Q: How does an antibody grip a surface where hydrophobic side chains lie among many glutamates, spread over helices, strands and loops? That is the problem posed by this site on the addiction module toxin RelE from the Parcubacteria group.

The target sequence is: MTLWHIEFSEEAENDVESLDKAIRKRVFNTLERLETHFDDMVPMPLGGLWKGFFKLRVGDWRIIHKVRTIENVLMIHYIDRGDKIYKRKK

The starting antibody Fv is: VH: QVKLVESGGGVVQPGRSLRLSCEASGFGQPPPNNHWVRQAPGKGLEWVAVIKADGNKKYYADSVKGRFTISRDNSKNTVFMQMDSLRAEDTAVYYCHRYTKVPGKLLDYWGQGTLVTVSS VL: DIQMTQSPSTLSASVGDRVTITCRASQSILGALAWYQQKAGKAPKLLIYKTSILYSGVPSRFSGSGSETDFTLTISSLQPDDVATYYCQQEILRYYTFGQGTKVEIK

A model of the two together, with the target as the first chain:
Amino acid sequence: MTLWHIEFSEEAENDVESLDKAIRKRVFNTLERLETHFDDMVPMPLGGLWKGFFKLRVGDWRIIHKVRTIENVLMIHYIDRGDKIYKRKK
Amino acid sequence: QVKLVESGGGVVQPGRSLRLSCEASGFGQPPPNNHWVRQAPGKGLEWVAVIKADGNKKYYADSVKGRFTISRDNSKNTVFMQMDSLRAEDTAVYYCHRYTKVPGKLLDYWGQGTLVTVSS
Amino acid sequence: DIQMTQSPSTLSASVGDRVTITCRASQSILGALAWYQQKAGKAPKLLIYKTSILYSGVPSRFSGSGSETDFTLTISSLQPDDVATYYCQQEILRYYTFGQGTKVEIK
Repeated sequence: MTLWHIEFSEEAENDVESLDKAIRKRVFNTLERLETHFDDMVPMPLGGLWKGFFKLRVGDWRIIHKVRTIENVLMIHYIDRGDKIYKRKK
Repeated sequence: QVKLVESGGGVVQPGRSLRLSCEASGFGQPPPNNHWVRQAPGKGLEWVAVIKADGNKKYYADSVKGRFTISRDNSKNTVFMQMDSLRAEDTAVYYCHRYTKVPGKLLDYWGQGTLVTVSS
Repeated sequence: DIQMTQSPSTLSASVGDRVTITCRASQSILGALAWYQQKAGKAPKLLIYKTSILYSGVPSRFSGSGSETDFTLTISSLQPDDVATYYCQQEILRYYTFGQGTKVEIK
């Protein structure tokens, strides 16, 4: 049985702490769906400098994550507004 | 074998300071995150502070922010908490807590606690 | 902040009884839920982490379950050694939040 679990980078922890409560709740609900239904979701891979990363959308916000298949970990790297997130360091 | 030993507790008047120490032994690896958790007499557990593994990031509960400072001396494998402007509500047993995730297991460590009593 | 609401506050049961303690988070914690046992005068001991994973050395009569915001610790057959106070704890991010505790007693 494959069980995925969410882990946060230090940058993603900072990003979560900066969200207002309503947005934080929506982000966590989306991450729970990702964790629970990962095998059923359509991936949104990124290219270019972000090759190997994936995104999720939550309204105007984006969640950048990477899959660590051996550990069954979904590593959350960044959570930011869509117009800002691709300016972050990889 | 990791062992955590807290020290530095005592009885002080309000407005005074204390410095707590958490000494770890048996470590041969980089230090993990180190937490302080307190428990007032007859009450539940309350998280107080953390110093992250990299030593640069520190976070505090709102109830102690600005009064307590967590720090670390890696040469002595010791975490400190400087407690300034102590109040009666800071009276508690203070525990040092660490856990380490390694592939295939989690290792959870608590010290025995040190009592801080703030009373006039 | 994420609040953890634990119930009941006190529970009295007989040896051999099935005991259930509940914990509710104010928002999803992605299964980052631990259960601790604390006996009088002692530091807490980890029983279960990540909702349902039994910590090393913990008797198999302890089990955890739950999803999203609602979590349960179960003792399948209460033993005298289980007299203690039990705390749920979230650790999804860099800080902990504890429930207020459940004191378990033998009738």

A: It has to cover nonpolar surface while leaving charged and polar groups with partners or access to water. Every structure and binding verdict here comes from computation, with no experiment behind it. Numbering is sequential along each chain, and residues without a heavy-chain or light-chain label belong to the target.

Q: Heavy-chain D54 sits near the like charge of target E10. What does D to K at position 54 do?

A: It is predicted to be harmless but brings no gain, so the starting design remains the current lead. The lysine finds no lasting partner, which suggests that the repulsion costs little.

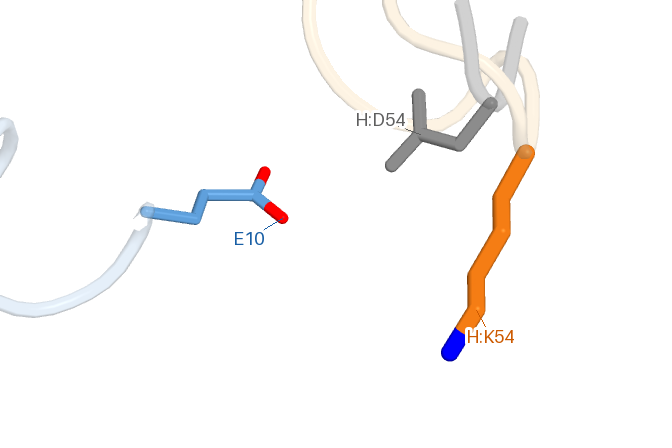
D to K at heavy-chain position 54 is shown near E10, with the old side chain gray, the new one orange and target residues blue. In every panel, a dashed line is a polar contact in that particular model; some don't hold up in repeat predictions, and the text doesn't count them.

Q: Light-chain I92 rests against F8 and F28, while light-chain R94 forms a salt bridge with E13 and a hydrogen bond with N14. What about I to L at position 92 with R to E at position 94?

A: The pair is computed to be strongly unfavorable and is dropped. No reliable binding arrangement emerges. Placing a carboxylate beside E13 is a plausible cause, although the leucine may contribute.

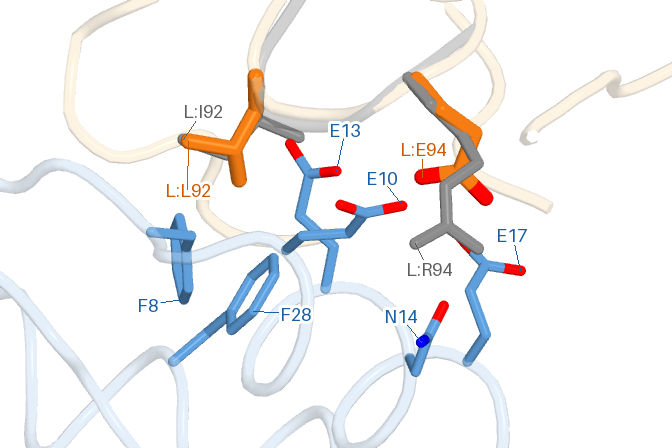
Light-chain I to L at position 92 and R to E at position 94 are overlaid on the earlier pose near F8, E13, N14 and F28.

Q: Light-chain Q27 grazes R24 and F28, and light-chain L30 nestles against I6, F8, L31 and E32. Suppose a candidate has Q to R at position 27 and L to F at position 30?

A: That is expected to reduce affinity sharply, and the current lead stays. The complex is too uncertain for its contacts to be read. Arginine might repel R24, or the ring might fit poorly.

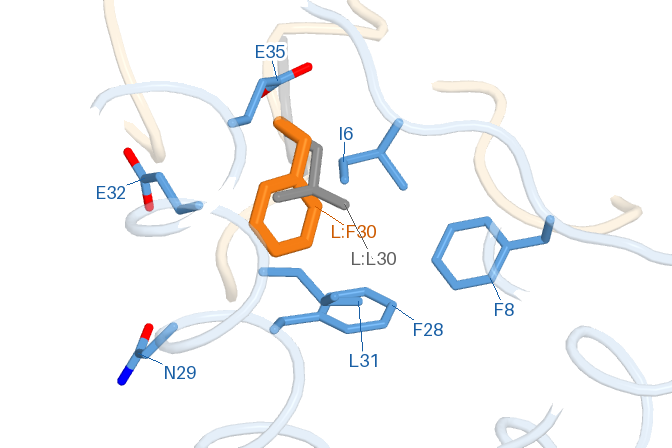
L to F at light-chain position 30 is overlaid on the earlier pose among I6, F8, F28, L31 and E32.

Q: Heavy-chain P103, in CDR-H3, has no stable contact with the target. How does P to G at position 103 fare?

A: It is computed to be neutral and is not kept. Glycine allows the backbone more freedom, but it makes no lasting contact here either.

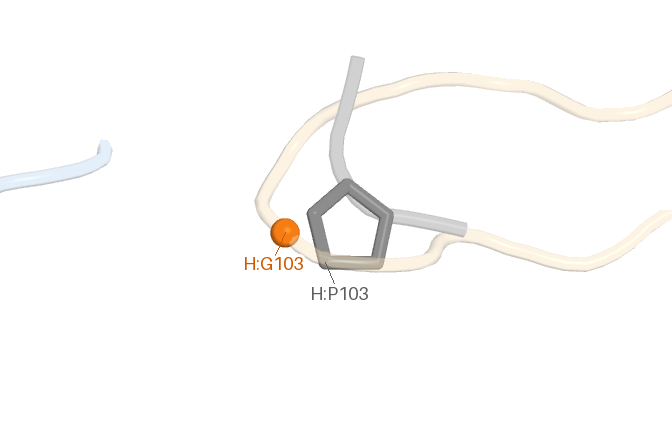
P to G at heavy-chain position 103 is shown with no target residue close enough to draw.

Q: Neither heavy-chain K101 nor light-chain A32 steadily touches the target. What follows from K to W at position 101 with A to Q at position 32?

A: Together they are predicted to be helpful, and both enter the current lead. The tryptophan lies against H5, and the glutamine hydrogen-bonds to the I6 backbone. Elsewhere, E10 gains a salt bridge from heavy-chain K57 and a hydrogen bond from heavy-chain Y59, while light-chain K50 bonds to the W4 backbone. Engaging the target's strand probably helps, though neither substitution can claim the credit alone.

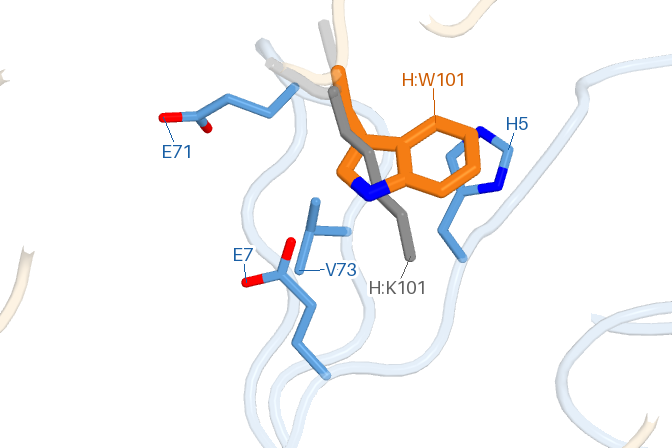
K to W at heavy-chain position 101 is shown near H5, E7, E71 and V73, with the old binder overlaid on the new pose.

Q: Heavy-chain K52 forms a salt bridge with E13, and light-chain L93 touches F8 and E13. What about K to N at position 52 with L to I at position 93?

A: Affinity is expected to stay about level, so neither is adopted. The isoleucine also reaches V16 and E17, but the salt bridge disappears, as does the bond from light-chain Q32 to I6. Gains and losses may cancel.

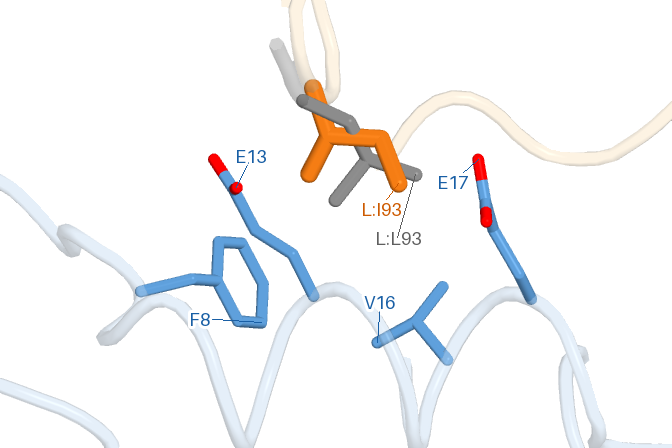
L to I at light-chain position 93 is shown with F8, E13, V16 and E17.

Q: Light-chain Y49, in the framework, only brushes target L3. Does Y to F at position 49 matter?

A: Removing the hydroxyl is predicted to be harmless, without displacing the current lead. The phenylalanine has no steady contact, and heavy-chain Y59 loses its hydrogen bond to E10. Both interactions seem to contribute little.

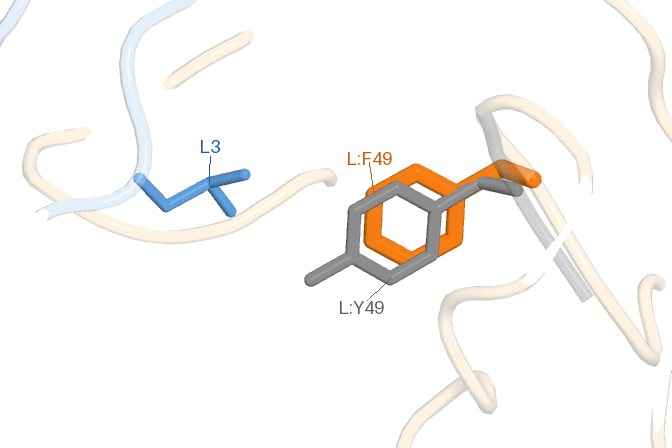
Y to F at light-chain position 49 is shown beside target L3.

Q: Light-chain L30 now contacts I6, F8, F28, L31 and E32, and light-chain L93 still meets F8 and E13. How about L to S at position 30 with L to F at position 93?

A: This candidate is computed to be unfavorable and is set aside. The phenylalanine adds V16 and F28, but the serine keeps only F28, touching it and bonding to its backbone. Hydrogen bonds from heavy-chain Y59 and light-chain Q32 also go. Lost nonpolar coverage may be responsible, though this pair alone cannot show it.

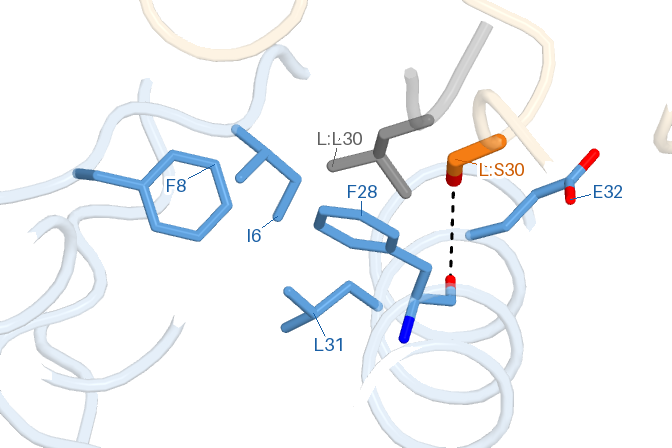
L to S at light-chain position 30 is shown among I6, F8, F28, L31 and E32.

Q: And L to F at light-chain position 93 by itself, replacing that leucine against F8 and E13?

A: It is expected to enhance affinity and joins the current lead. The ring keeps both neighbors and adds V16, probably filling the space more fully. Light-chain K50 gains contact with target L3, although heavy-chain K52 loses its salt bridge, heavy-chain K57 its packing against E10, and light-chain R94 its bond to N14. This points to serine as the liability in the previous candidate.

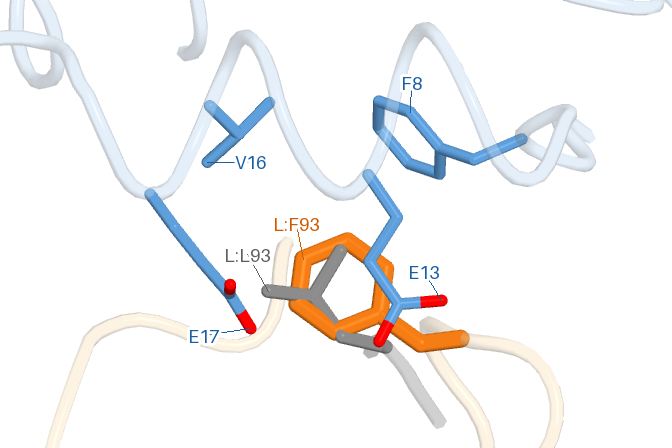
L to F at light-chain position 93 is shown with F8, E13, V16 and E17.

Q: Heavy-chain Y59 leans on E10 and hydrogen-bonds to it, while light-chain L30 sits in the patch around F8 and F28. What comes of Y to V at position 59 with L to F at position 30?

A: The combination is predicted to be very harmful and is discarded. Valine loses hold of E10, and the new ring misses F8. Light-chain I92 also leaves F8, and light-chain K50 leaves target L3. The ring may wedge the surfaces apart, but neither candidate containing it isolates its effect.

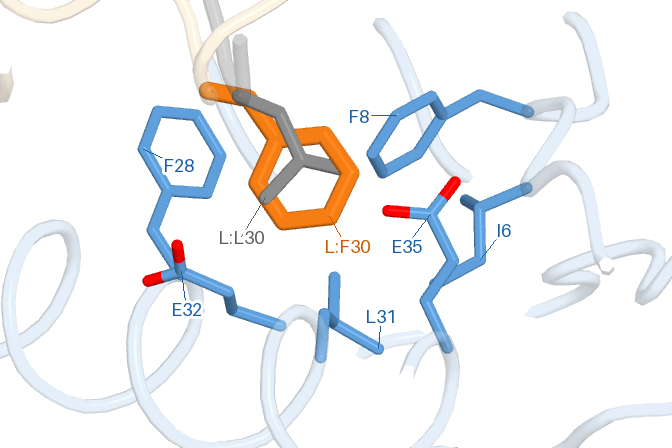
L to F at light-chain position 30 is shown with I6, F8, F28, L31, E32 and E35.

Q: Light-chain I92 lies against F8 and F28. What does I to F at position 92 do?

A: It is computed to be unfavorable, so isoleucine stays. The ring touches the same residues, but light-chain L30 loses I6, and hydrogen bonds vanish from heavy-chain Y59 to E10 and from light-chain Q27 to R24. The extra bulk probably shifts the surrounding loops.

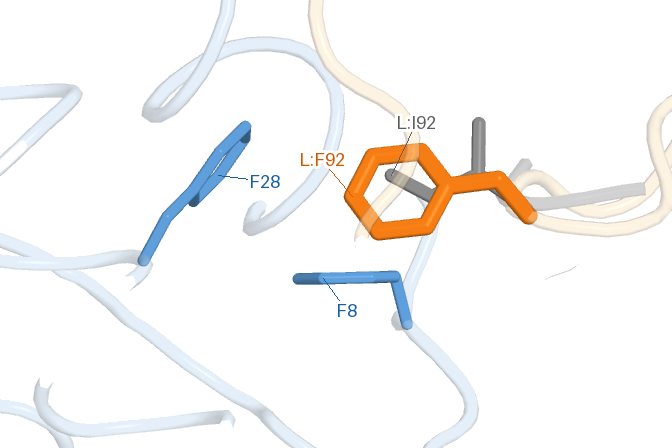
I to F at light-chain position 92 is shown against F8 and F28.

Q: Light-chain S28 touches target F28. What about S to W at position 28?

A: This substitution is predicted to be helpful and is carried forward. Tryptophan spans F28 and N29, although light-chain L30 loses contact with I6. The broad indole likely covers helix surface that serine cannot reach.

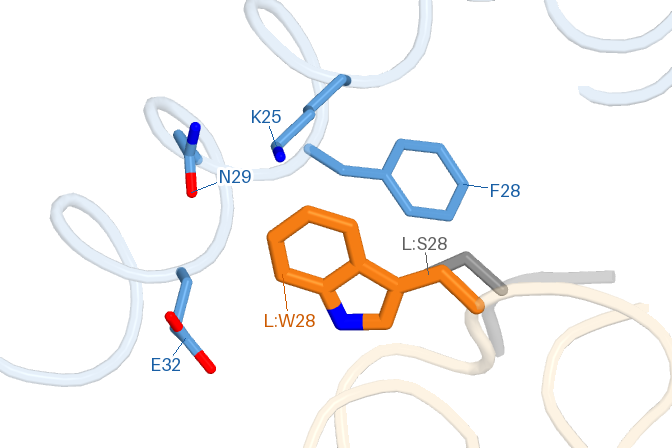
S to W at light-chain position 28 is shown near K25, F28, N29 and E32.

Q: That leaves light-chain L30 against F8, F28 and L31. How does L to S at position 30 fare alone?

A: It is expected to reduce affinity greatly, and leucine is retained. Serine touches only F28. Light-chain Q32 loses H5 and I6, and heavy-chain Y59 no longer rests on E10. Salt bridges return at heavy-chain K52 and K57 without rescuing the candidate, suggesting that they cannot replace nonpolar packing here.

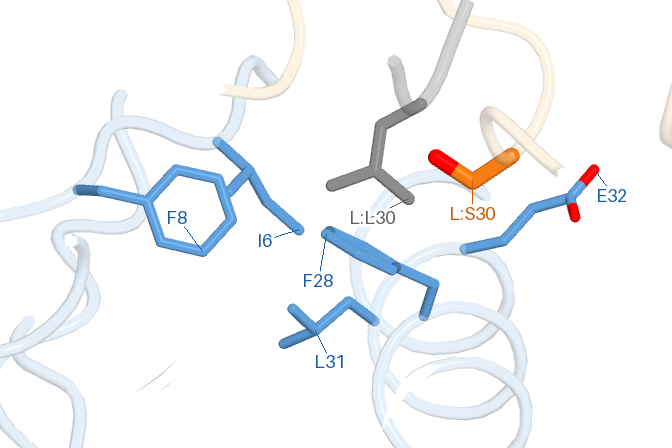
L to S at light-chain position 30 is shown beside I6, F8, F28, L31 and E32.

Q: With light-chain W28 present, light-chain I92 still meets F8 and F28. What does I to F at position 92 do in this setting?

A: Again it is predicted to be harmful and is left out. The ring gains no new partner, and the bond from light-chain Q27 to R24 breaks again. An aromatic neighborhood apparently does not guarantee room for another ring.

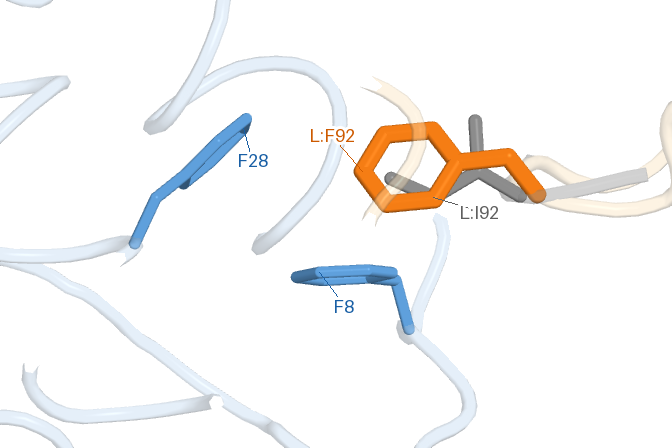
I to F at light-chain position 92 is shown beside F8 and F28.

Q: Heavy-chain Y59 touches and bonds to E10, and light-chain F93 contacts F8, E13 and V16. What about Y to W at position 59 with F to Y at position 93?

A: The pair is computed to be roughly neutral, leaving the current lead unchanged. Tryptophan touches E10 without the hydrogen bond, and tyrosine keeps F8 and E13 but not V16. Light-chain R94 loses its backbone bond to E13. Both positions seem to tolerate another aromatic, at least together.

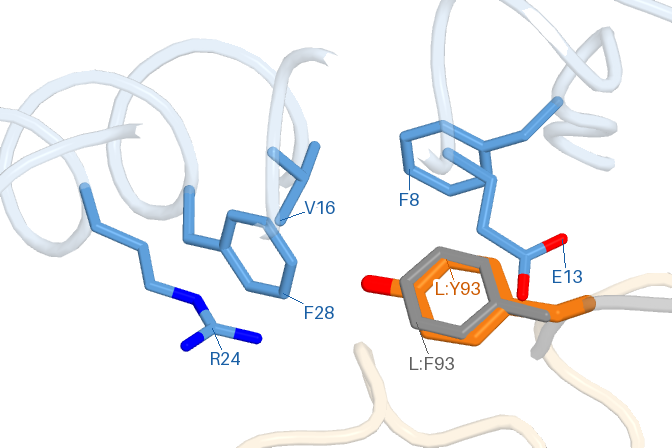
F to Y at light-chain position 93 is shown with F8, E13, V16, R24 and F28.

Q: Heavy-chain P103 now rests on I70, while light-chain E91 has no stable target contact. What happens with P to G at position 103 and E to D at position 91?

A: This candidate is computed to be favorable and becomes the current lead. Heavy-chain G103 and G104 form backbone-to-backbone hydrogen bonds with I70 and E71, respectively. Heavy-chain W101 gains contact with E71 but loses a hydrogen bond to H5, and light-chain K50 leaves target L3. Glycine, neutral earlier, may help now that its loop lies against the target. The aspartate makes no steady contact, but an indirect contribution cannot be excluded.

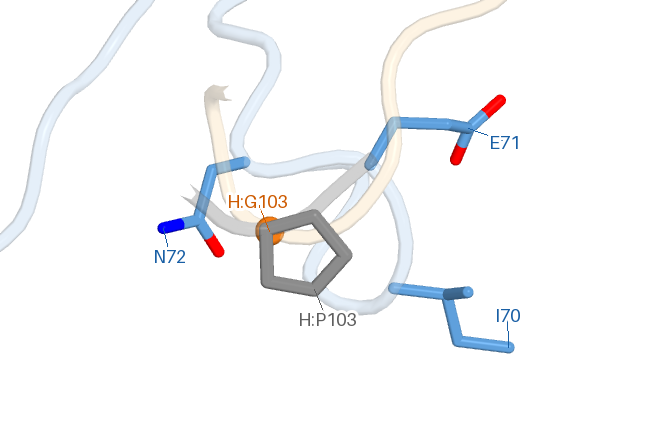
P to G at heavy-chain position 103 is shown near I70, E71 and N72.

Q: Which design comes out best overall?

A: That latest lead, which is computed to be far more favorable than the start and has a confidently predicted interface. Its heavy chain carries K to W at position 101 and P to G at position 103. Its light chain carries S to W at position 28, A to Q at position 32, E to D at position 91 and L to F at position 93.

Its sequence is: VH: QVKLVESGGGVVQPGRSLRLSCEASGFGQPPPNNHWVRQAPGKGLEWVAVIKADGNKKYYADSVKGRFTISRDNSKNTVFMQMDSLRAEDTAVYYCHRYTWVGGKLLDYWGQGTLVTVSS VL: DIQMTQSPSTLSASVGDRVTITCRASQWILGQLAWYQQKAGKAPKLLIYKTSILYSGVPSRFSGSGSETDFTLTISSLQPDDVATYYCQQDIFRYYTFGQGTKVEIK

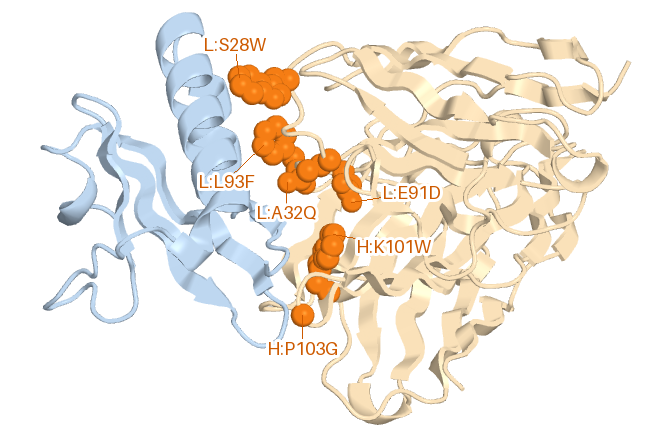
The final complex is shown with the target pale blue, the binder pale orange and side chains that differ from the start as orange spheres.

Q: So what does this target want from a binder?

A: The predictions favor closely fitted nonpolar coverage of F8 and F28, with aliphatic light-chain L30 and I92 flanked by aromatic light-chain W28 and F93. Around that core, they favor hydrogen bonds to the target's backbone from light-chain Q32 and K50 and heavy-chain G103 and G104, with heavy-chain W101 over H5, E71 and V73, although the substitutions among these arrive in pairs. Light-chain R94 and K50 supply positive charge for E13 and E35, and heavy-chain Y59 meets E10. In the light chain, the predictions argue against serine at position 30 and phenylalanine at position 92 and, less certainly, against phenylalanine at position 30 or an acid at position 94.